A helical tyrosine, flanked by nonpolar side chains on one side and charged ones on the other, marks the binding site on this transposase IS200-like domain-containing protein from Pseudomonadota. The binder is a 65-residue minibinder. All structures and outcomes here are computed predictions, untested by experiment.

Target sequence: MKPNLPSRQSLRLKDYDYSLPGLYFITICSDRRIPLFGQIADDQMSLNGAGEMIAKRWMELPLRYPKIELHEFIVMPNHLHGILQINPMVKIVGASLVGALGISTENSEPPVSTSAPVVTIGQIVGAFKSLTTNDYVQGVRDNGWPKFNKKIWQRNFYEHVIRNEKSYLSIAEYIQTNPQRWLDDIYCVL

Starting binder: MKKKLTKKERKSFKYRFMGLMLKHNIESKDIFDYIEEGDEEKLKEAVDYNKELRKFLKEYYKKYL

The binder's first helix lays Y15, M18 and L22 against that tyrosine, target Y174. In the following loop, binder N25 hydrogen bonds to target H160 and the backbone of V161, and binder E27 forms a salt bridge with target R163. Each step alters the working design, meaning the best binder so far.

Carrying M to V at position 18 and E to K at position 27, the binder is predicted to bind far worse than the starting design. No reliable pose emerges. Valine has less reach than the methionine that lay against target S170, I171 and Y174, and lysine would repel target R163, so either substitution could be responsible.

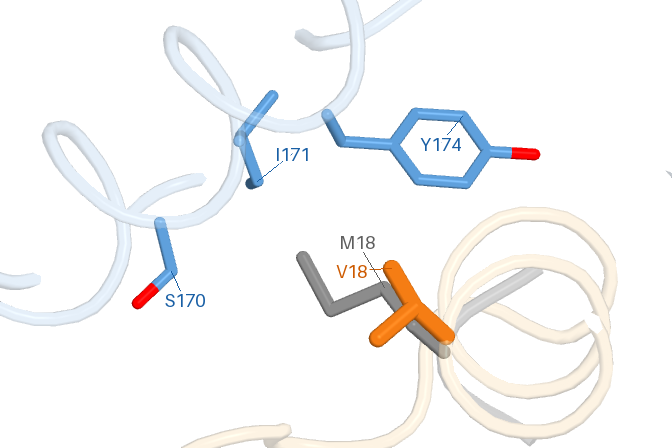
M to V at position 18, overlaid on the earlier pose, with the old side chain gray, the new one orange and target S170, I171 and Y174 blue. These views use one predicted model apiece and draw its polar contacts as dashes; some don't hold up in repeat predictions, and the text doesn't count them.

The short version for G to E at position 19, F to M at position 32 and D to E at position 33: likely much worse binding. The binder cannot be placed with confidence. Of the three original residues, only G19 meets the target, grazing its Y174 and I186, so glutamate may crowd a narrow gap.

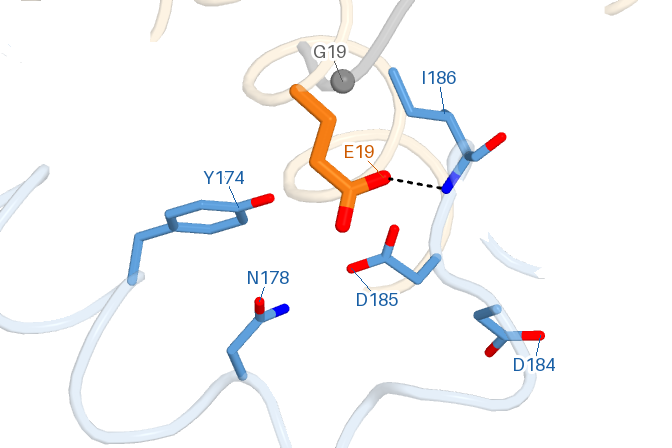
G to E at position 19, near target Y174, D184 and I186.

When Y to I at position 15, N to E at position 25 and E to D at position 27 are introduced, the modelled complex is far weaker, with no dependable pose. Isoleucine cannot reproduce the tyrosine's hydrogen bonds to target N178 and the Y174 backbone, and the altered side-chain lengths may misalign the loop's polar contacts.

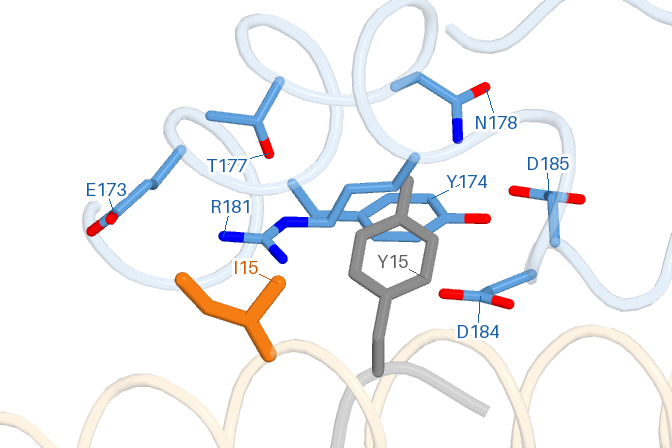
Y to I at position 15, among target Y174, N178, R181 and D184.

The variant with R to Q at position 16 and L to T at position 20 shows essentially unchanged predicted binding and is not kept. Glutamine still rests on target D184 and adds I186, which threonine only brushes where leucine lay against it. Binder Y15 gains a hydrogen bond to target D185 while binder K11 loses one to target R181, so the changes may cancel.

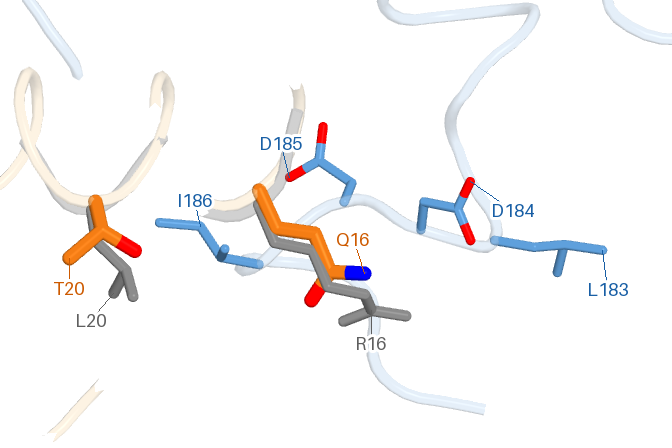
R to Q at position 16 and L to T at position 20, beside target D184 and I186.

It would seem that L to M at position 22, N to Q at position 25 and D to E at position 33 leave computed affinity far lower. The pose becomes uncertain. Leucine had nestled among target F25, H160, I171 and Y174. Flexible methionine may fit there less well, or glutamine may overshoot the asparagine's hydrogen-bond partners.

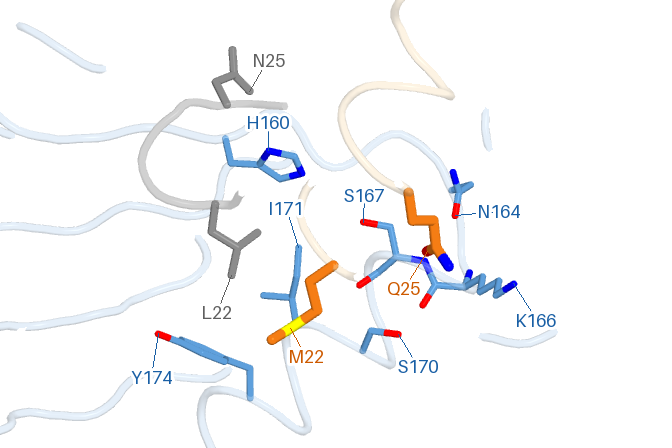
L to M at position 22 and N to Q at position 25, overlaid on the earlier pose near target H160, I171 and Y174.

The predicted affinity conferred by K to S at position 11 and K to H at position 23 trails that of the working design by a wide margin. Both substitutions relieve like-charge pairings, with target R181 and R33 respectively, and serine hydrogen bonds to R181. However, histidine trades target Y158 for Y187, and the shifted binder loses its S12 hydrogen bond to target D184, which may outweigh that relief.

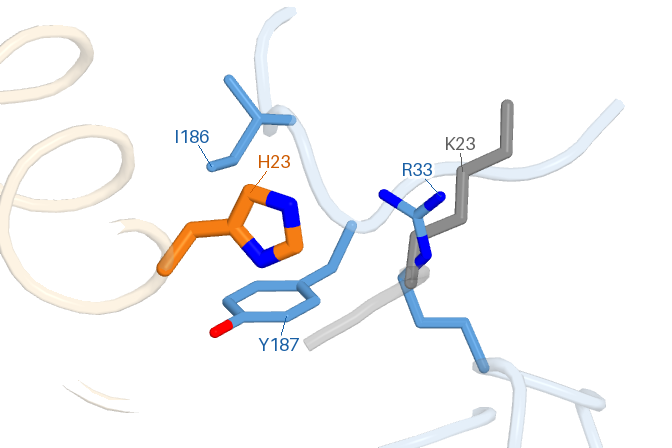
K to H at position 23, near target R33, I186 and Y187, with the old binder overlaid on the new pose.

Carrying Y to H at position 15, K to P at position 29 and L to E at position 65, the binder is expected to bind better and becomes the working design. Histidine stays against target Y174, R181 and D184, exchanging the tyrosine's hydrogen bonds for one to target D185. In the shifted pose, proline meets target K166, and binder E27 hydrogen bonds to target H160 and S167. Position 65 makes no lasting contact, but no single substitution can be credited.

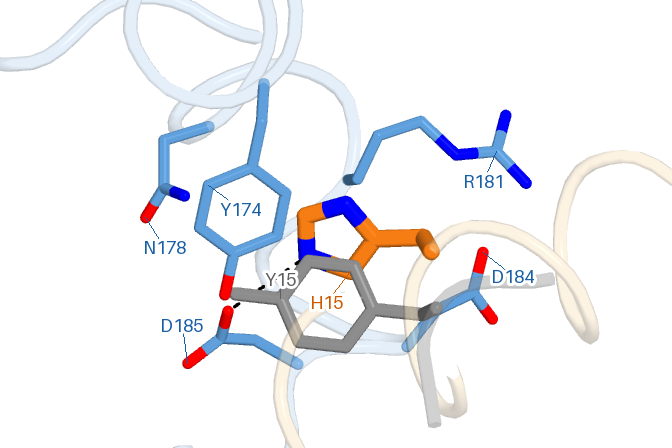
Y to H at position 15, near target Y174, N178 and D185, with the old binder overlaid on the new pose.

For G to L at position 19 and D to E at position 30, the likely result is much worse binding. No credible pose is found. Leucine, like glutamate earlier, may be too bulky beside target Y174 and I186, though lengthening binder D30 could also disturb its salt bridge with target K166.

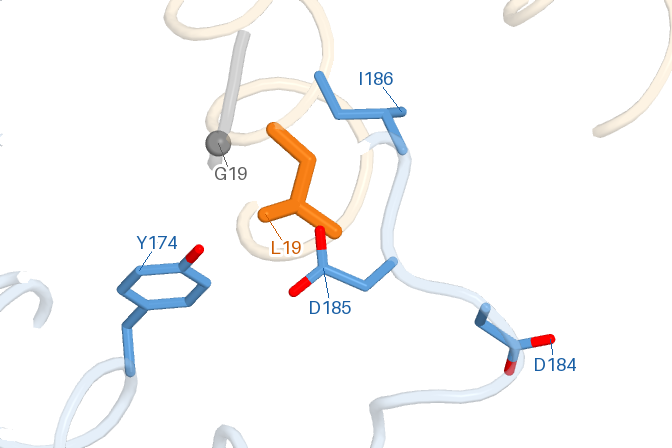
G to L at position 19, near target Y174 and I186.

When M to S at position 18 and H to M at position 24 are introduced, the predicted complex is much weaker. Serine keeps the contact with target Y174 but not S170 or I171, and the new methionine merely skims target S10. The pose moves, separating binder P29 from target K166. A small polar residue probably covers the tyrosine ring poorly.

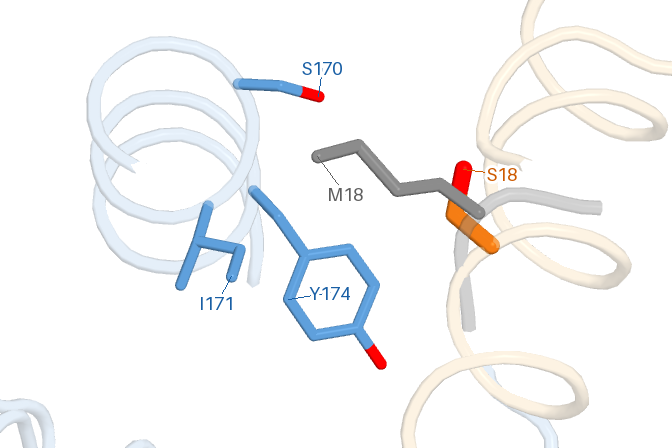
M to S at position 18, facing target S170, I171 and Y174.

The variant with H to Y at position 15, E to K at position 59 and Y to L at position 60 shows poorer computed binding. Tyrosine hydrogen bonds to target N178 instead of D185, and binder P29 and D30 let go of target K166 as the pose shifts. The other new residues lie off the interface, which suggests a preference for histidine at position 15.

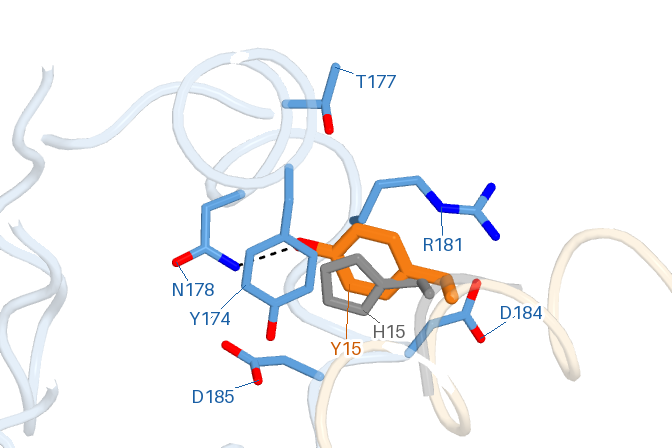
H to Y at position 15, among target Y174, N178 and D185.

It would seem that E to M at position 52, Y to H at position 60 and K to R at position 63 leave predicted affinity lower. All sit in the fourth helix, where faint contacts with target R163 and L5 disappear. The pose shifts and binder H15 parts from target D184, but the local contacts do not explain why.

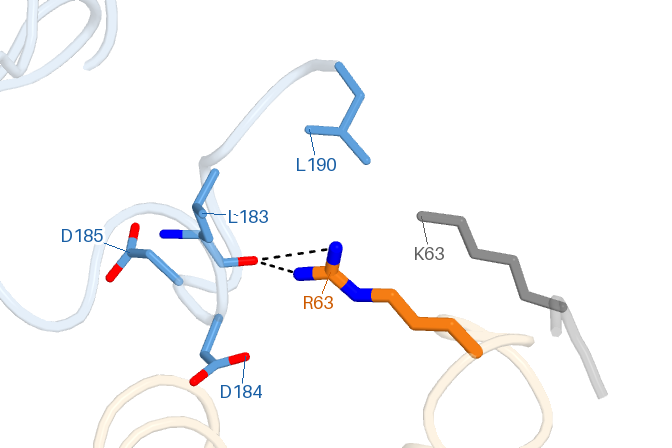
K to R at position 63, with target D184, D185 and L190 and the old binder overlaid on the new pose.

The modelled affinity conferred by H to F at position 15, H to F at position 24 and Y to L at position 60 falls below that of the working design. Binder F15 keeps the histidine's neighbours but cannot hydrogen bond to target D185, and contacts with target K166 again lapse. That bond may matter, although this step and the return to tyrosine share the substitution at position 60.

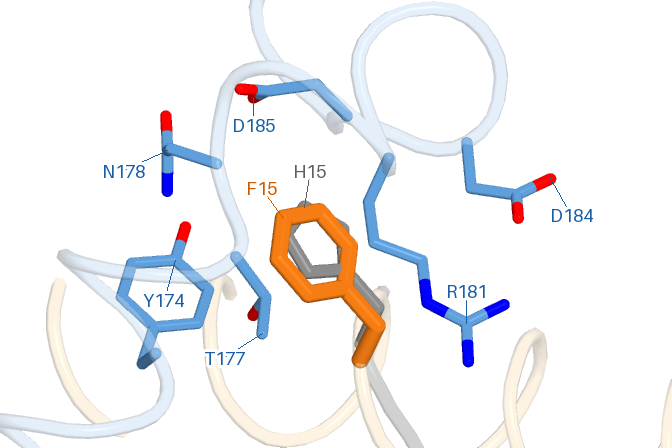
H to F at position 15, among target Y174, R181 and D185.

Carrying L to D at position 22, K to Y at position 23 and N to R at position 25, the binder is predicted to bind far worse and finds no settled pose. Aspartate would bury a charge against target F25, I171 and Y174, which is usually costly. The bulkier tyrosine and arginine may also fit poorly near target Y158 and H160.

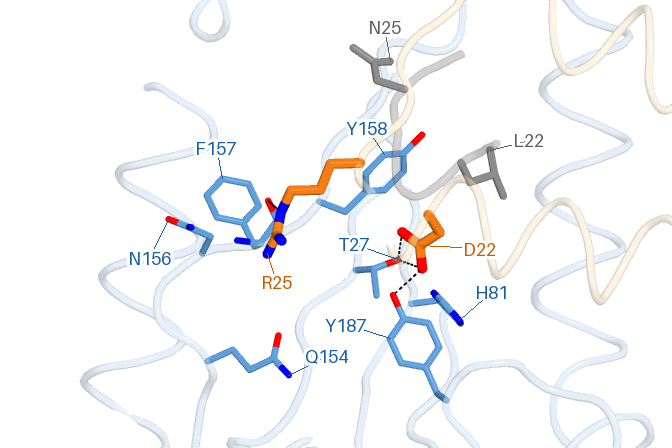
L to D at position 22 and N to R at position 25, with target Q154, F157, Y158 and Y187.

The short version for S to N at position 28 and R to K at position 54: likely better binding, and both join the working design. Neither position holds a stable target contact before or after, so the effect appears indirect. The pose shifts, bringing binder L20 onto target I186 and binder F32 onto target S167, while binder E27 gives up its hydrogen bonds to target H160 and S167.

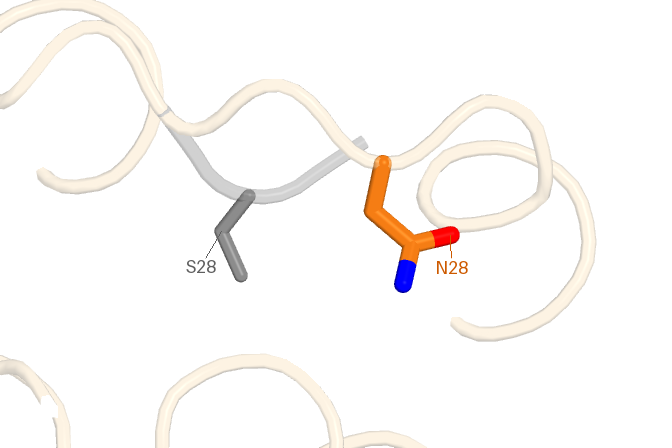
S to N at position 28, with the old binder overlaid on the new pose and no target residue close enough to draw.

When K to Q at position 11 and H to R at position 15 are introduced, the computed complex is far weaker and its geometry unresolved. The lysine only grazed target R181, whereas histidine was surrounded by target residues. A long, positive arginine may fit that space badly and repel R181.

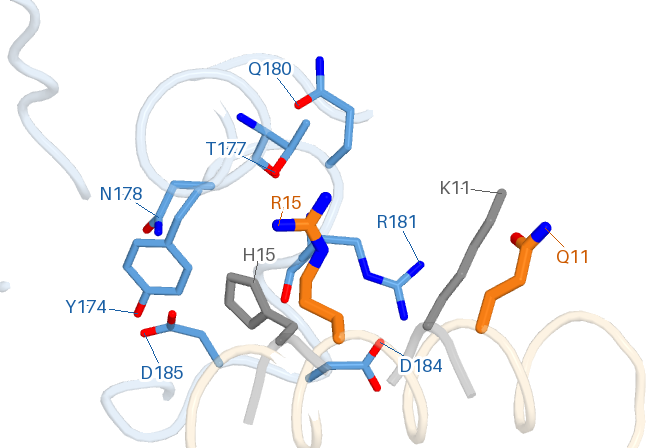
H to R at position 15 and K to Q at position 11, overlaid on the earlier pose near target Y174, R181 and D185.

The variant with L to H at position 22, K to L at position 23 and D to V at position 33 shows much poorer predicted binding, without a trustworthy pose. Histidine brings polarity to the leucine's largely nonpolar pocket. The step also replaces the lysine lying on target Y158 and removes a salt bridge to target K166, so the cause may be shared.

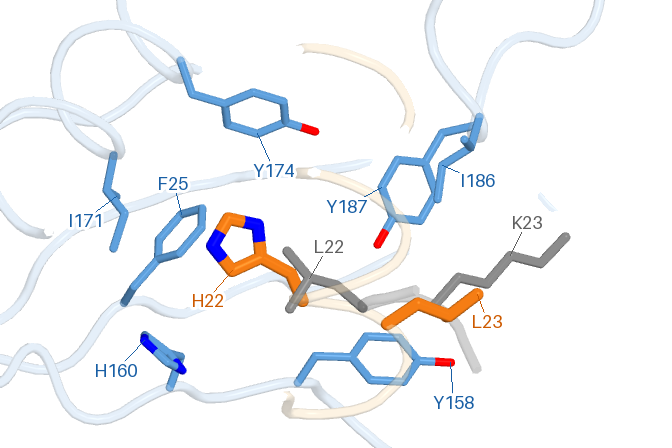
L to H at position 22 and K to L at position 23, near target F25, Y158, H160 and Y174.

It would seem that M to I at position 18 and N to D at position 25 leave modelled affinity higher, and both are carried forward. Isoleucine keeps target Y174 but loses S170. Aspartate retains the hydrogen bond to target H160, giving up the asparagine's other contacts, while binder F32 gains target K166. Contacts thin out at both substituted positions, so they do not readily explain the improvement.

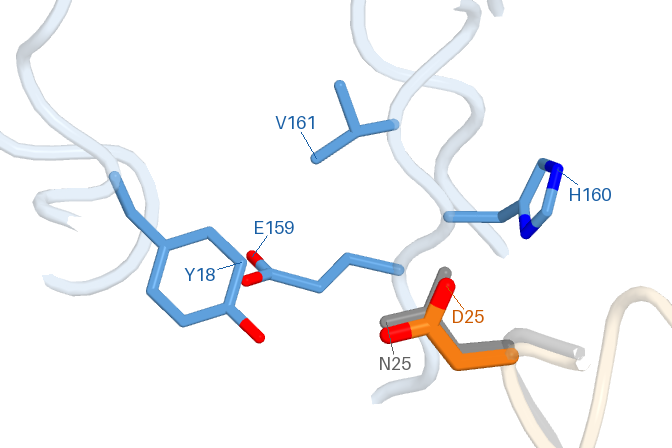
N to D at position 25, near target E159, H160 and V161, with the old binder overlaid on the new pose.

The expected affinity conferred by L to F at position 20 and D to N at position 25 lags far behind that of the working design. Asparagine still hydrogen bonds to target H160, but phenylalanine scarcely reaches target I186, where leucine rested. The pose shifts and binder F32 leaves target K166, S167 and I171, a plausible source of the loss that either substitution could trigger.

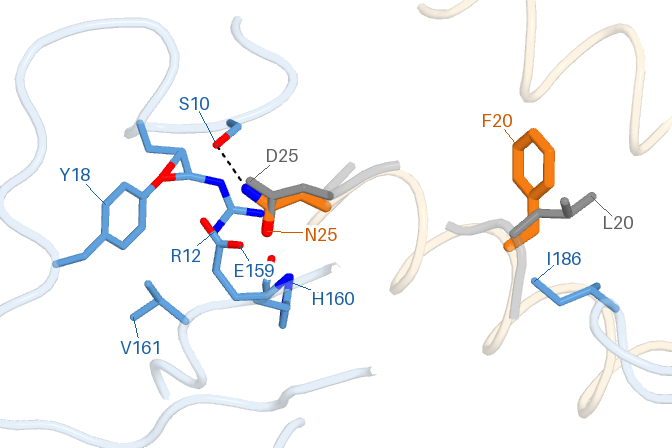
D to N at position 25 and L to F at position 20, with target H160, V161 and I186.

The best design overall is predicted to bind far better than the start and differs from it by H15, I18, D25, N28, P29, K54 and E65. Its interface is modelled with confidence.

Final binder: MKKKLTKKERKSFKHRFIGLMLKHDIENPDIFDYIEEGDEEKLKEAVDYNKELKKFLKEYYKKYE

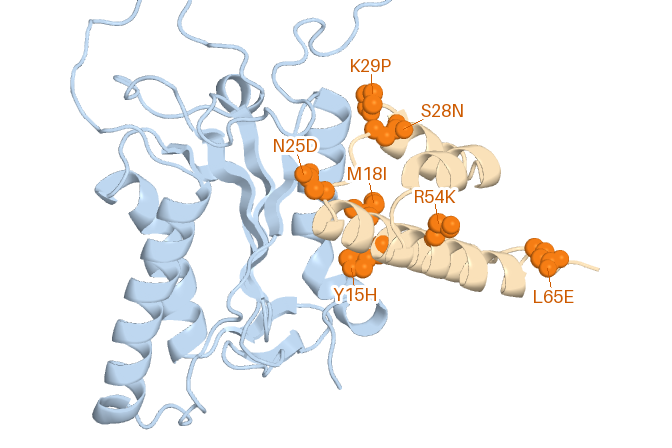
The whole final complex, with the target pale blue, the binder pale orange and side chains that differ from the start as orange spheres.

The predictions favor a helix that covers target Y174 with nonpolar side chains: isoleucine at position 18, and leucine at position 22 reaching target F25, H160 and I171. They favor glycine at position 19 and histidine at position 15, a compact ring that can hydrogen bond to target D185. Around this core, binder S12 and R16 hydrogen bond to target D184, and binder L20 and K23 rest on target I186. Beyond the helix, the favored design has a short hydrogen-bonding aspartate at position 25 for target H160, acidic residues at positions 27 and 33 for target R163 and K166, and phenylalanine at position 32 against target K166, S167, S170 and I171.

The predictions disfavor bulk at position 19, polar residues at positions 18 and 22, isoleucine or arginine at position 15, longer side chains at position 25 and a positive charge at position 27. Because every step combines substitutions, each of these preferences remains an inference.